Designing a nanobody against a bacterial glutaredoxin

The surface this nanobody covered lay around the active-site loop of a glutaredoxin from Pseudomonadota, extending along the following helix and onto a neighbouring loop. All structures and binding effects here were computed, and none was tested experimentally.

Target sequence: MANVTIYSSDYCPFCIRAKQLLTSKSVDFNEINVDGQRERRQEMMEKSGRHTVPQIWIDELHVGGCDELFALEREQKLDALLAK

Starting nanobody: QVQLVESGGGLVQPGGSLRLSCAASGFTFSDDRHYAAGWFRQAPGQGLEAVAAIINSVGFIYYADSVKGRFTISRDNSKNTLYLQMNSLRAEDTAVYYCAAVEFEDESSDYGFDYWGQGTLVTVSS

Numbering is sequential along each chain, with no antibody scheme. At the start, the binder's CDR2 lay against the target helix carrying P13, F14, I16, R17 and Q20. CDR3 reached target Y11, P13, F14 and T52, while binder framework residues F40, L48 and W116 gathered around target Y11. This nanobody was the first working design, and every substitution below was made in the binder.

Round 1 tried F60Y/F104I, and the prediction was a setback. Binder F60 had rested on target I16, R17 and Q20, and binder F104 on target F14. The variant could not be placed reliably on the target, so there were no new contacts to show which substitution was responsible.

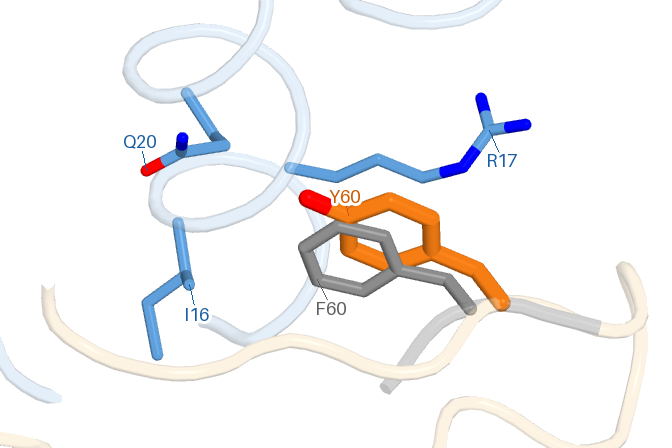
F60Y with the old side chain in gray, the new one in orange, and target I16, R17 and Q20 in blue. Each close-up shows one of several predicted models, with close polar atoms joined by dashes; only those that persist from model to model count as bonds in the text.

In round 2, the predicted effect of G112I on binding was favorable. This CDR3 glycine had only grazed target Y11, C12 and P13, whereas isoleucine settled against Y11 and C12. The added side chain probably filled space left empty beside the target loop. G112I entered the working design.

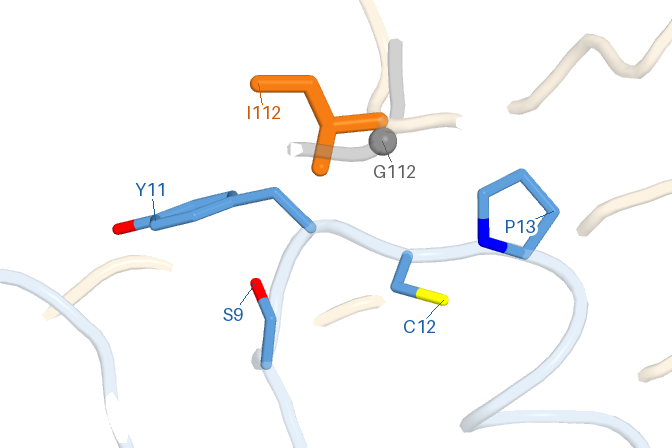
G112I beside target S9, Y11, C12 and P13.

For I55F/V58L/F104Y/S109K in round 3, the model indicated severely impaired binding. Binder I55 had covered target P13, F14 and R17, with V58 against R17, F104 against F14, and S109 just brushing F14. No dependable pose emerged. All four side chains grew, so crowding along the helix was plausible, but could not be confirmed.

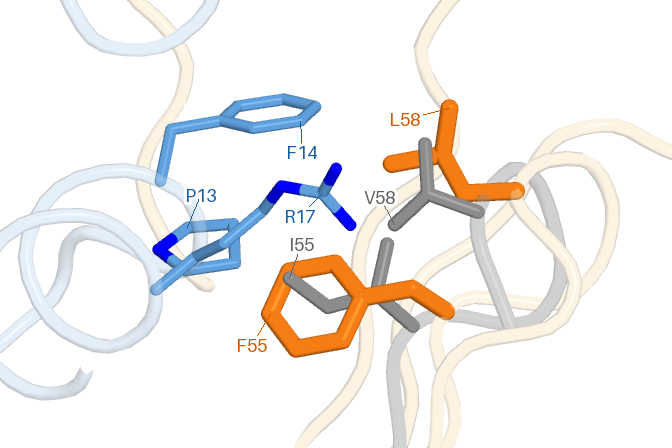
I55F/V58L with target P13, F14 and R17.

Round 4, T28S/I112Y, came out as a predicted improvement. Where isoleucine had met target Y11 and C12, tyrosine lay against S9, Y11 and V53 and hydrogen bonded to target R41. A ring tipped with a hydroxyl seemed well suited to this partly polar site. Binder position 28 had no lasting contact before or after, making Y112 the likelier contributor, though it was not tested alone. Both substitutions were kept.

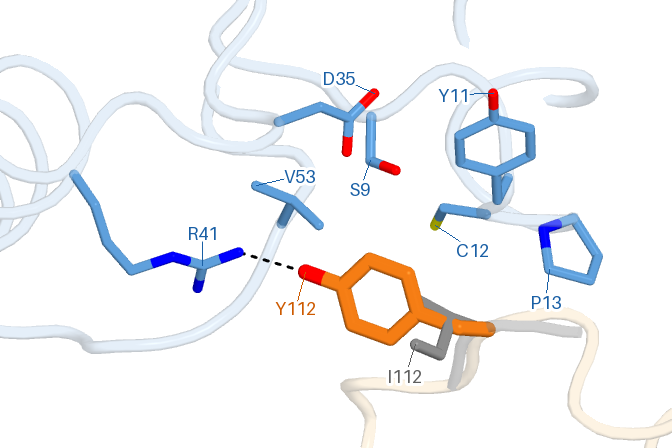
I112Y among target residues including S9, Y11, R41 and V53.

In round 5, the computed effect of S28F/V102D/F104P/Y112L was strongly detrimental, and the complex had no trustworthy arrangement. The set removed the tyrosine that bonded to target R41, replaced the ring on target F14 with a backbone-restricting proline, and put a charge near target P13. Any of these could have hurt, and the set was dropped.

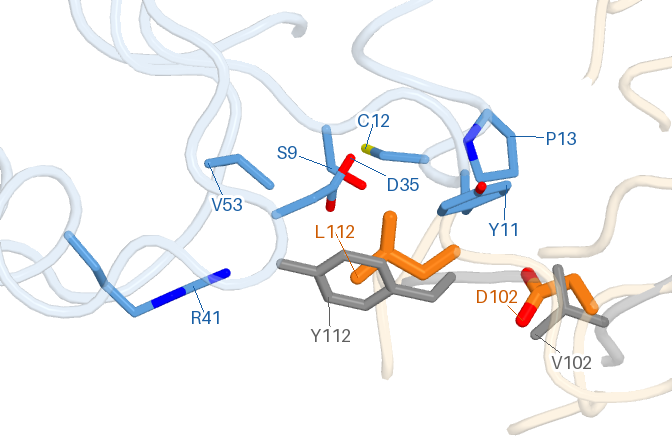
Y112L/V102D laid onto the earlier design's pose, near target Y11, P13, R41 and V53.

For R33S/F104I in round 6, the model returned essentially unaltered binding. Binder position 33 in CDR1 formed no stable contact with either side chain, and I104 leaned on target F14 as phenylalanine had. An aromatic ring was apparently unnecessary at 104. The working design stayed as it was.

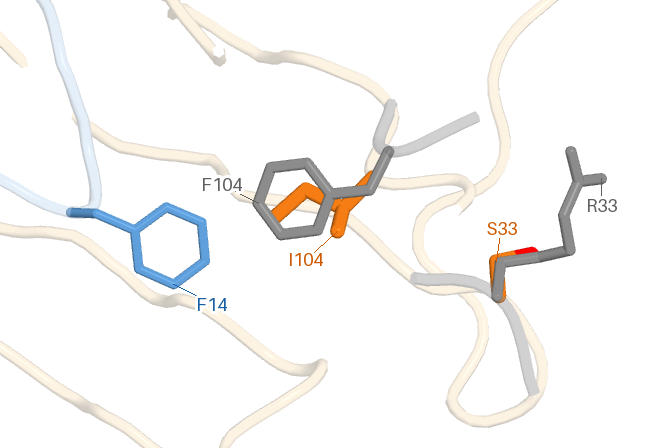
F104I/R33S with target F14.

Round 7 tested G59D, which amounted to a neutral change in the prediction. Although it sat between two CDR2 residues that touched the helix, neither glycine nor aspartate engaged the target consistently, which probably explained why the charge was tolerated. It was not kept.

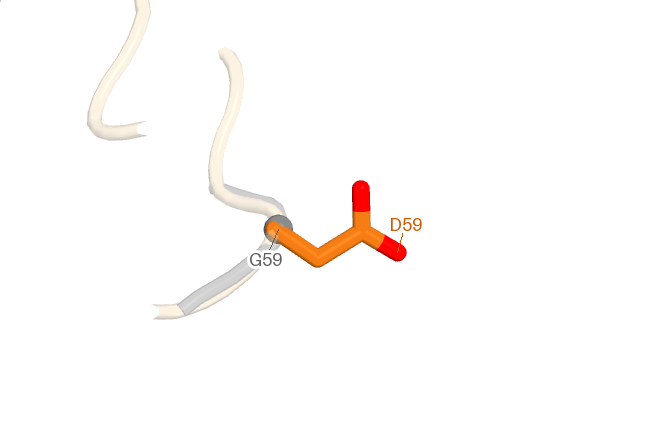
G59D, with no target residue close enough to be drawn.

In round 8, the modelled effect of R33S/H34R/F104I/D114Q was favorable, and all four were carried forward. Binder I104 held the contact with target F14, and binder V58 newly reached that ring. Positions 33, 34 and 114 had no persistent target contact before or after. Since R33S/F104I had been neutral, the gain seemed to need H34R, D114Q or both, perhaps through loop shape or overall charge. Their own contacts did not explain it.

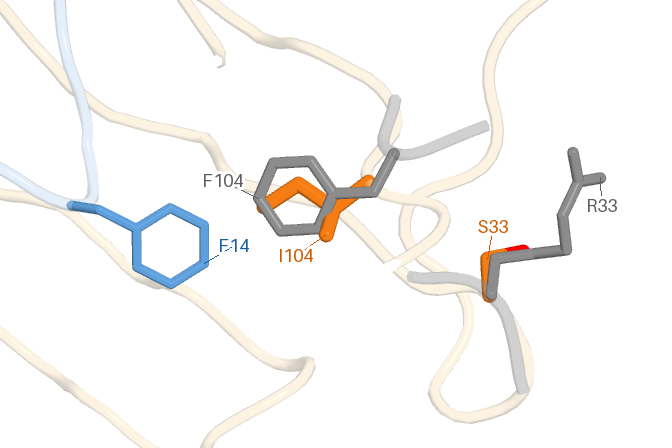
F104I/R33S from round 8, shown with target F14.

For F60D in round 9, the model predicted impaired binding. Phenylalanine had spanned target I16, R17 and Q20, while aspartate touched only R17, forming a salt bridge. Binder I55 and V58 also came off target F14, although binder D110 gained a hydrogen bond to the backbone of target V53. The new polar contacts apparently could not repay the lost packing along the helix.

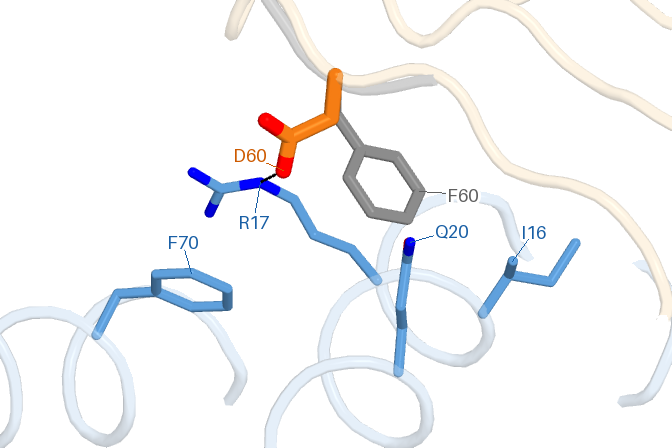
F60D with target I16, R17, Q20 and F70.

Round 10 brought D32Y/I104L/E107Y/Y112S, a large predicted setback. Binder S112 merely skimmed the target loop, without tyrosine's reach to target V53 or R41. Binder E107, which by then lay against target F14, lost that contact as tyrosine, and binder V58 left F14 too. L104 still met the ring, and position 32 stayed uninvolved. Shrinking residue 112 was a likely cause, but was not isolated.

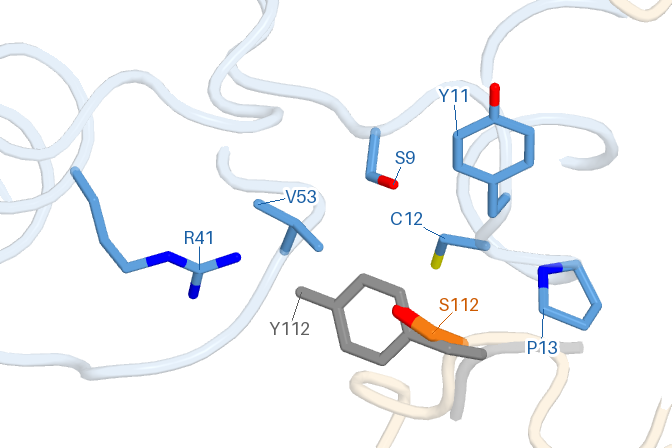
Y112S with target S9, Y11, C12, P13, R41 and V53.

In round 11, the effect of I104G on predicted binding was sharply detrimental. Without a side chain, the position let go of target F14. Binder V58 also lost F14, binder D110 lost target T52, and binder E107 came near the like-charged target D67. A new contact between binder Y111 and target P13 did not compensate. The isoleucine probably both covered F14 and helped position CDR3.

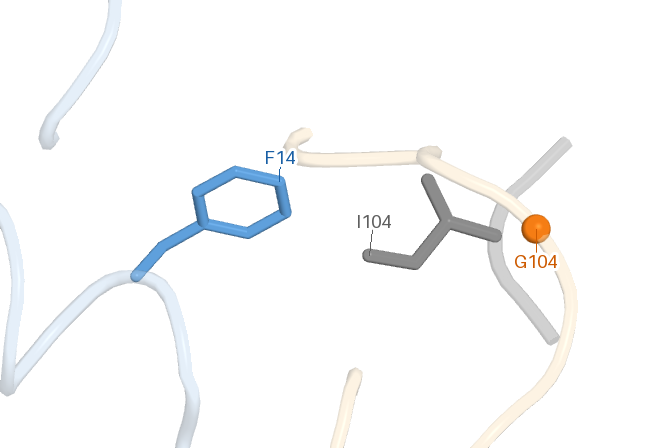
I104G next to target F14.

For I55Q/I104L/Y111N/Y112F in round 12, the model gave much weaker binding. Binder Q55 kept target F14 but gave up P13 and R17, while L104 and N111 both still touched F14. Binder F112 lay on target S9, C12 and V53, having lost Y11 and, with no hydroxyl, the bond to R41. With losses on both the helix and the loop, no single substitution could be blamed.

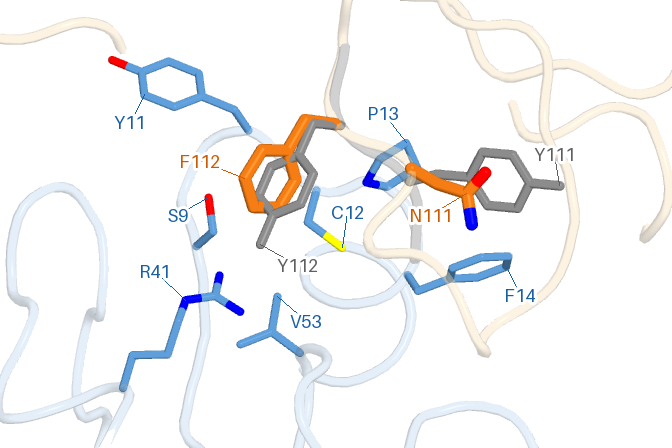
Y112F/Y111N with target residues including S9, Y11, F14, R41 and V53.

Round 13, Y111L alone, was a major setback in the calculation. Leucine touched target F14 as tyrosine had, but over in CDR2, binder F60 lost target I16. These contacts only partly explained so large a drop. The tyrosine may have supported the shape of CDR3 or the angle at which the nanobody sat.

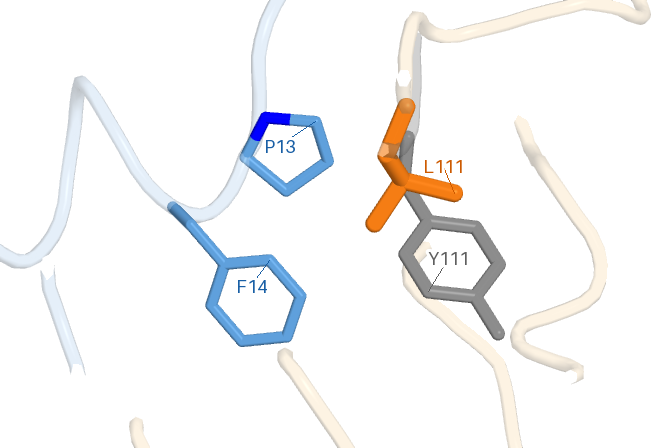
Y111L beside target P13 and F14.

In round 14, the expected effect of Y111R/F113R on binding was highly detrimental. Binder Y111 had lain on target F14, and binder F113 had nestled against target Y11 and P13 while making a backbone-to-backbone hydrogen bond with Y11. The model found no convincing placement for the variant. Two flexible, charged side chains were presumably poor replacements for rings on this largely nonpolar patch.

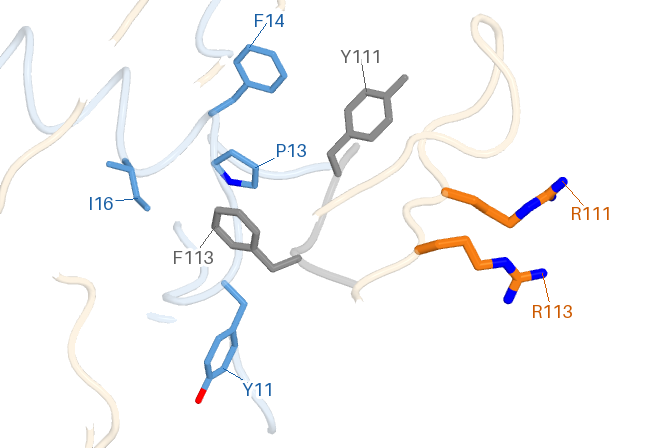
F113R/Y111R laid onto the earlier design's pose, with target Y11, P13, F14 and I16.

For V102D/E107G/D110E/Y112L in round 15, the model reported greatly impaired binding. The substitutions altered residues that had touched target F14 (binder E107), T52 (binder D110) and the site around Y11 and R41 (binder Y112). The new pose was too uncertain to interpret. V102D and Y112L had also appeared together in round 5, which cast suspicion on them without separating their effects.

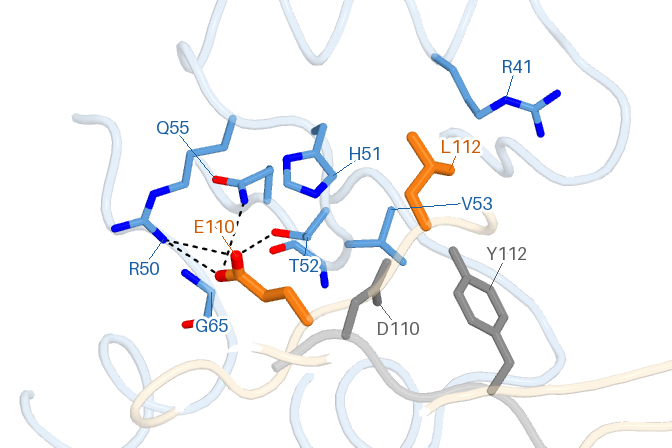
D110E/Y112L near target R41, H51, T52 and V53.

Round 16 tried D110G/Y112H, and the computed result was a setback. Binder G110 traded packing against target T52 for a main-chain hydrogen bond with target V53. Binder H112 stayed against target S9 and Y11 and hydrogen bonded to S9, but no longer reached V53 or R41. The new bonds seemingly did not make up for what the larger side chains had provided.

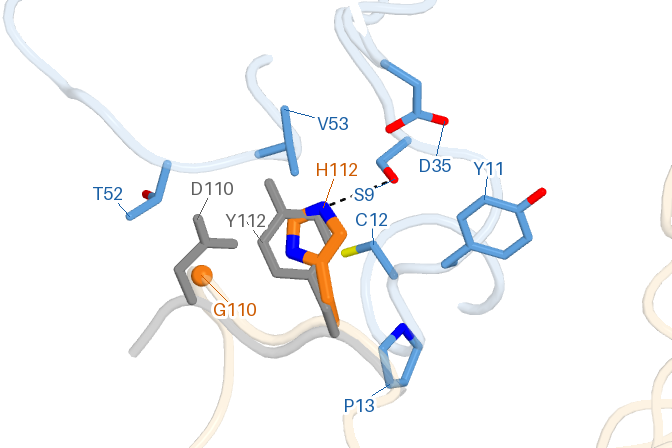
Y112H/D110G with target residues including S9, Y11, T52 and V53.

In round 17, the predicted effect of V58Q/F60E was severely detrimental. Binder E60 formed a salt bridge with target R17 but left I16 and Q20 behind. Binder Q58 kept only R17, and neither it nor binder I55 held target F14. This resembled round 9, again suggesting that pairing with the arginine was worth less than nonpolar coverage of the helix.

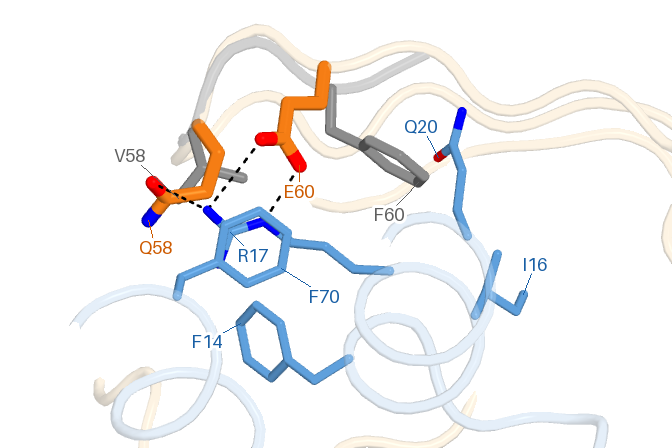
F60E/V58Q with target F14, I16, R17, Q20 and F70.

For F60Y alone in round 18, the model predicted much poorer binding. Tyrosine retained target R17 and Q20 but lost I16. The extra hydroxyl may have shifted the ring or been costly to bury, though the contact change was modest for such a large effect. Even this conservative substitution was not kept.

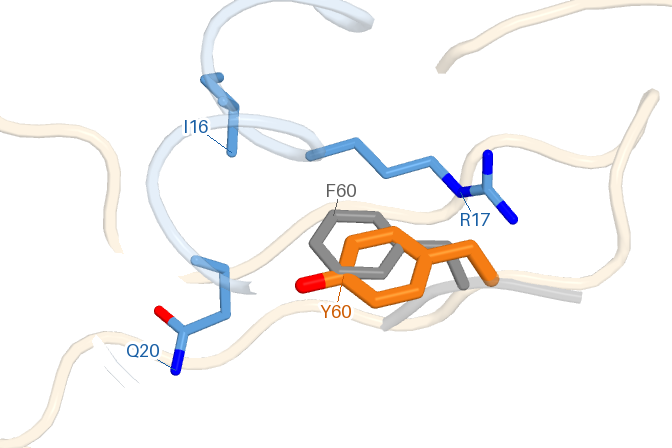
F60Y from round 18, with target I16, R17 and Q20.

The best design overall was the working design from round 8, carrying T28S/R33S/H34R/F104I/G112Y/D114Q relative to the start. It was predicted to bind far better than the starting nanobody, with moderate confidence in the modelled interface.

Final nanobody: QVQLVESGGGLVQPGGSLRLSCAASGFSFSDDSRYAAGWFRQAPGQGLEAVAAIINSVGFIYYADSVKGRFTISRDNSKNTLYLQMNSLRAEDTAVYYCAAVEIEDESSDYYFQYWGQGTLVTVSS

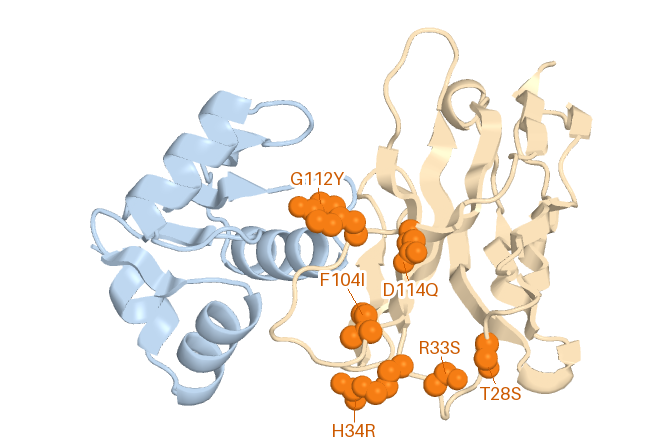
The whole final complex, with the target in pale blue, the binder in pale orange, and side chains that differ from the start as orange spheres.

Taken together, the predictions favored a binder that held the target's Y11 loop with aromatic residues and covered the adjoining helix with nonpolar ones. At the loop, the best designs had tyrosine at binder position 112, reaching target S9, Y11 and V53 and bonding to R41. Beside it, binder F113 supplied ring packing and a backbone hydrogen bond, with framework L48 and W116 also against target Y11. Around target F14, they favored a hydrophobic side chain at binder 104, where isoleucine and phenylalanine appeared comparable, and tyrosine at 111. Along the helix, they favored phenylalanine at binder 60, accompanied by I55, V58 and Y62.

The predictions argued against stripping the side chain from binder 104, replacing Y111 with leucine, or putting an acid or even tyrosine at 60. Sets that shrank Y112, or made I55, V58 or F113 polar, also fared poorly, though those effects were not isolated. On this surface, a new salt bridge or hydrogen bond did not improve modelled binding when it came at the cost of packing.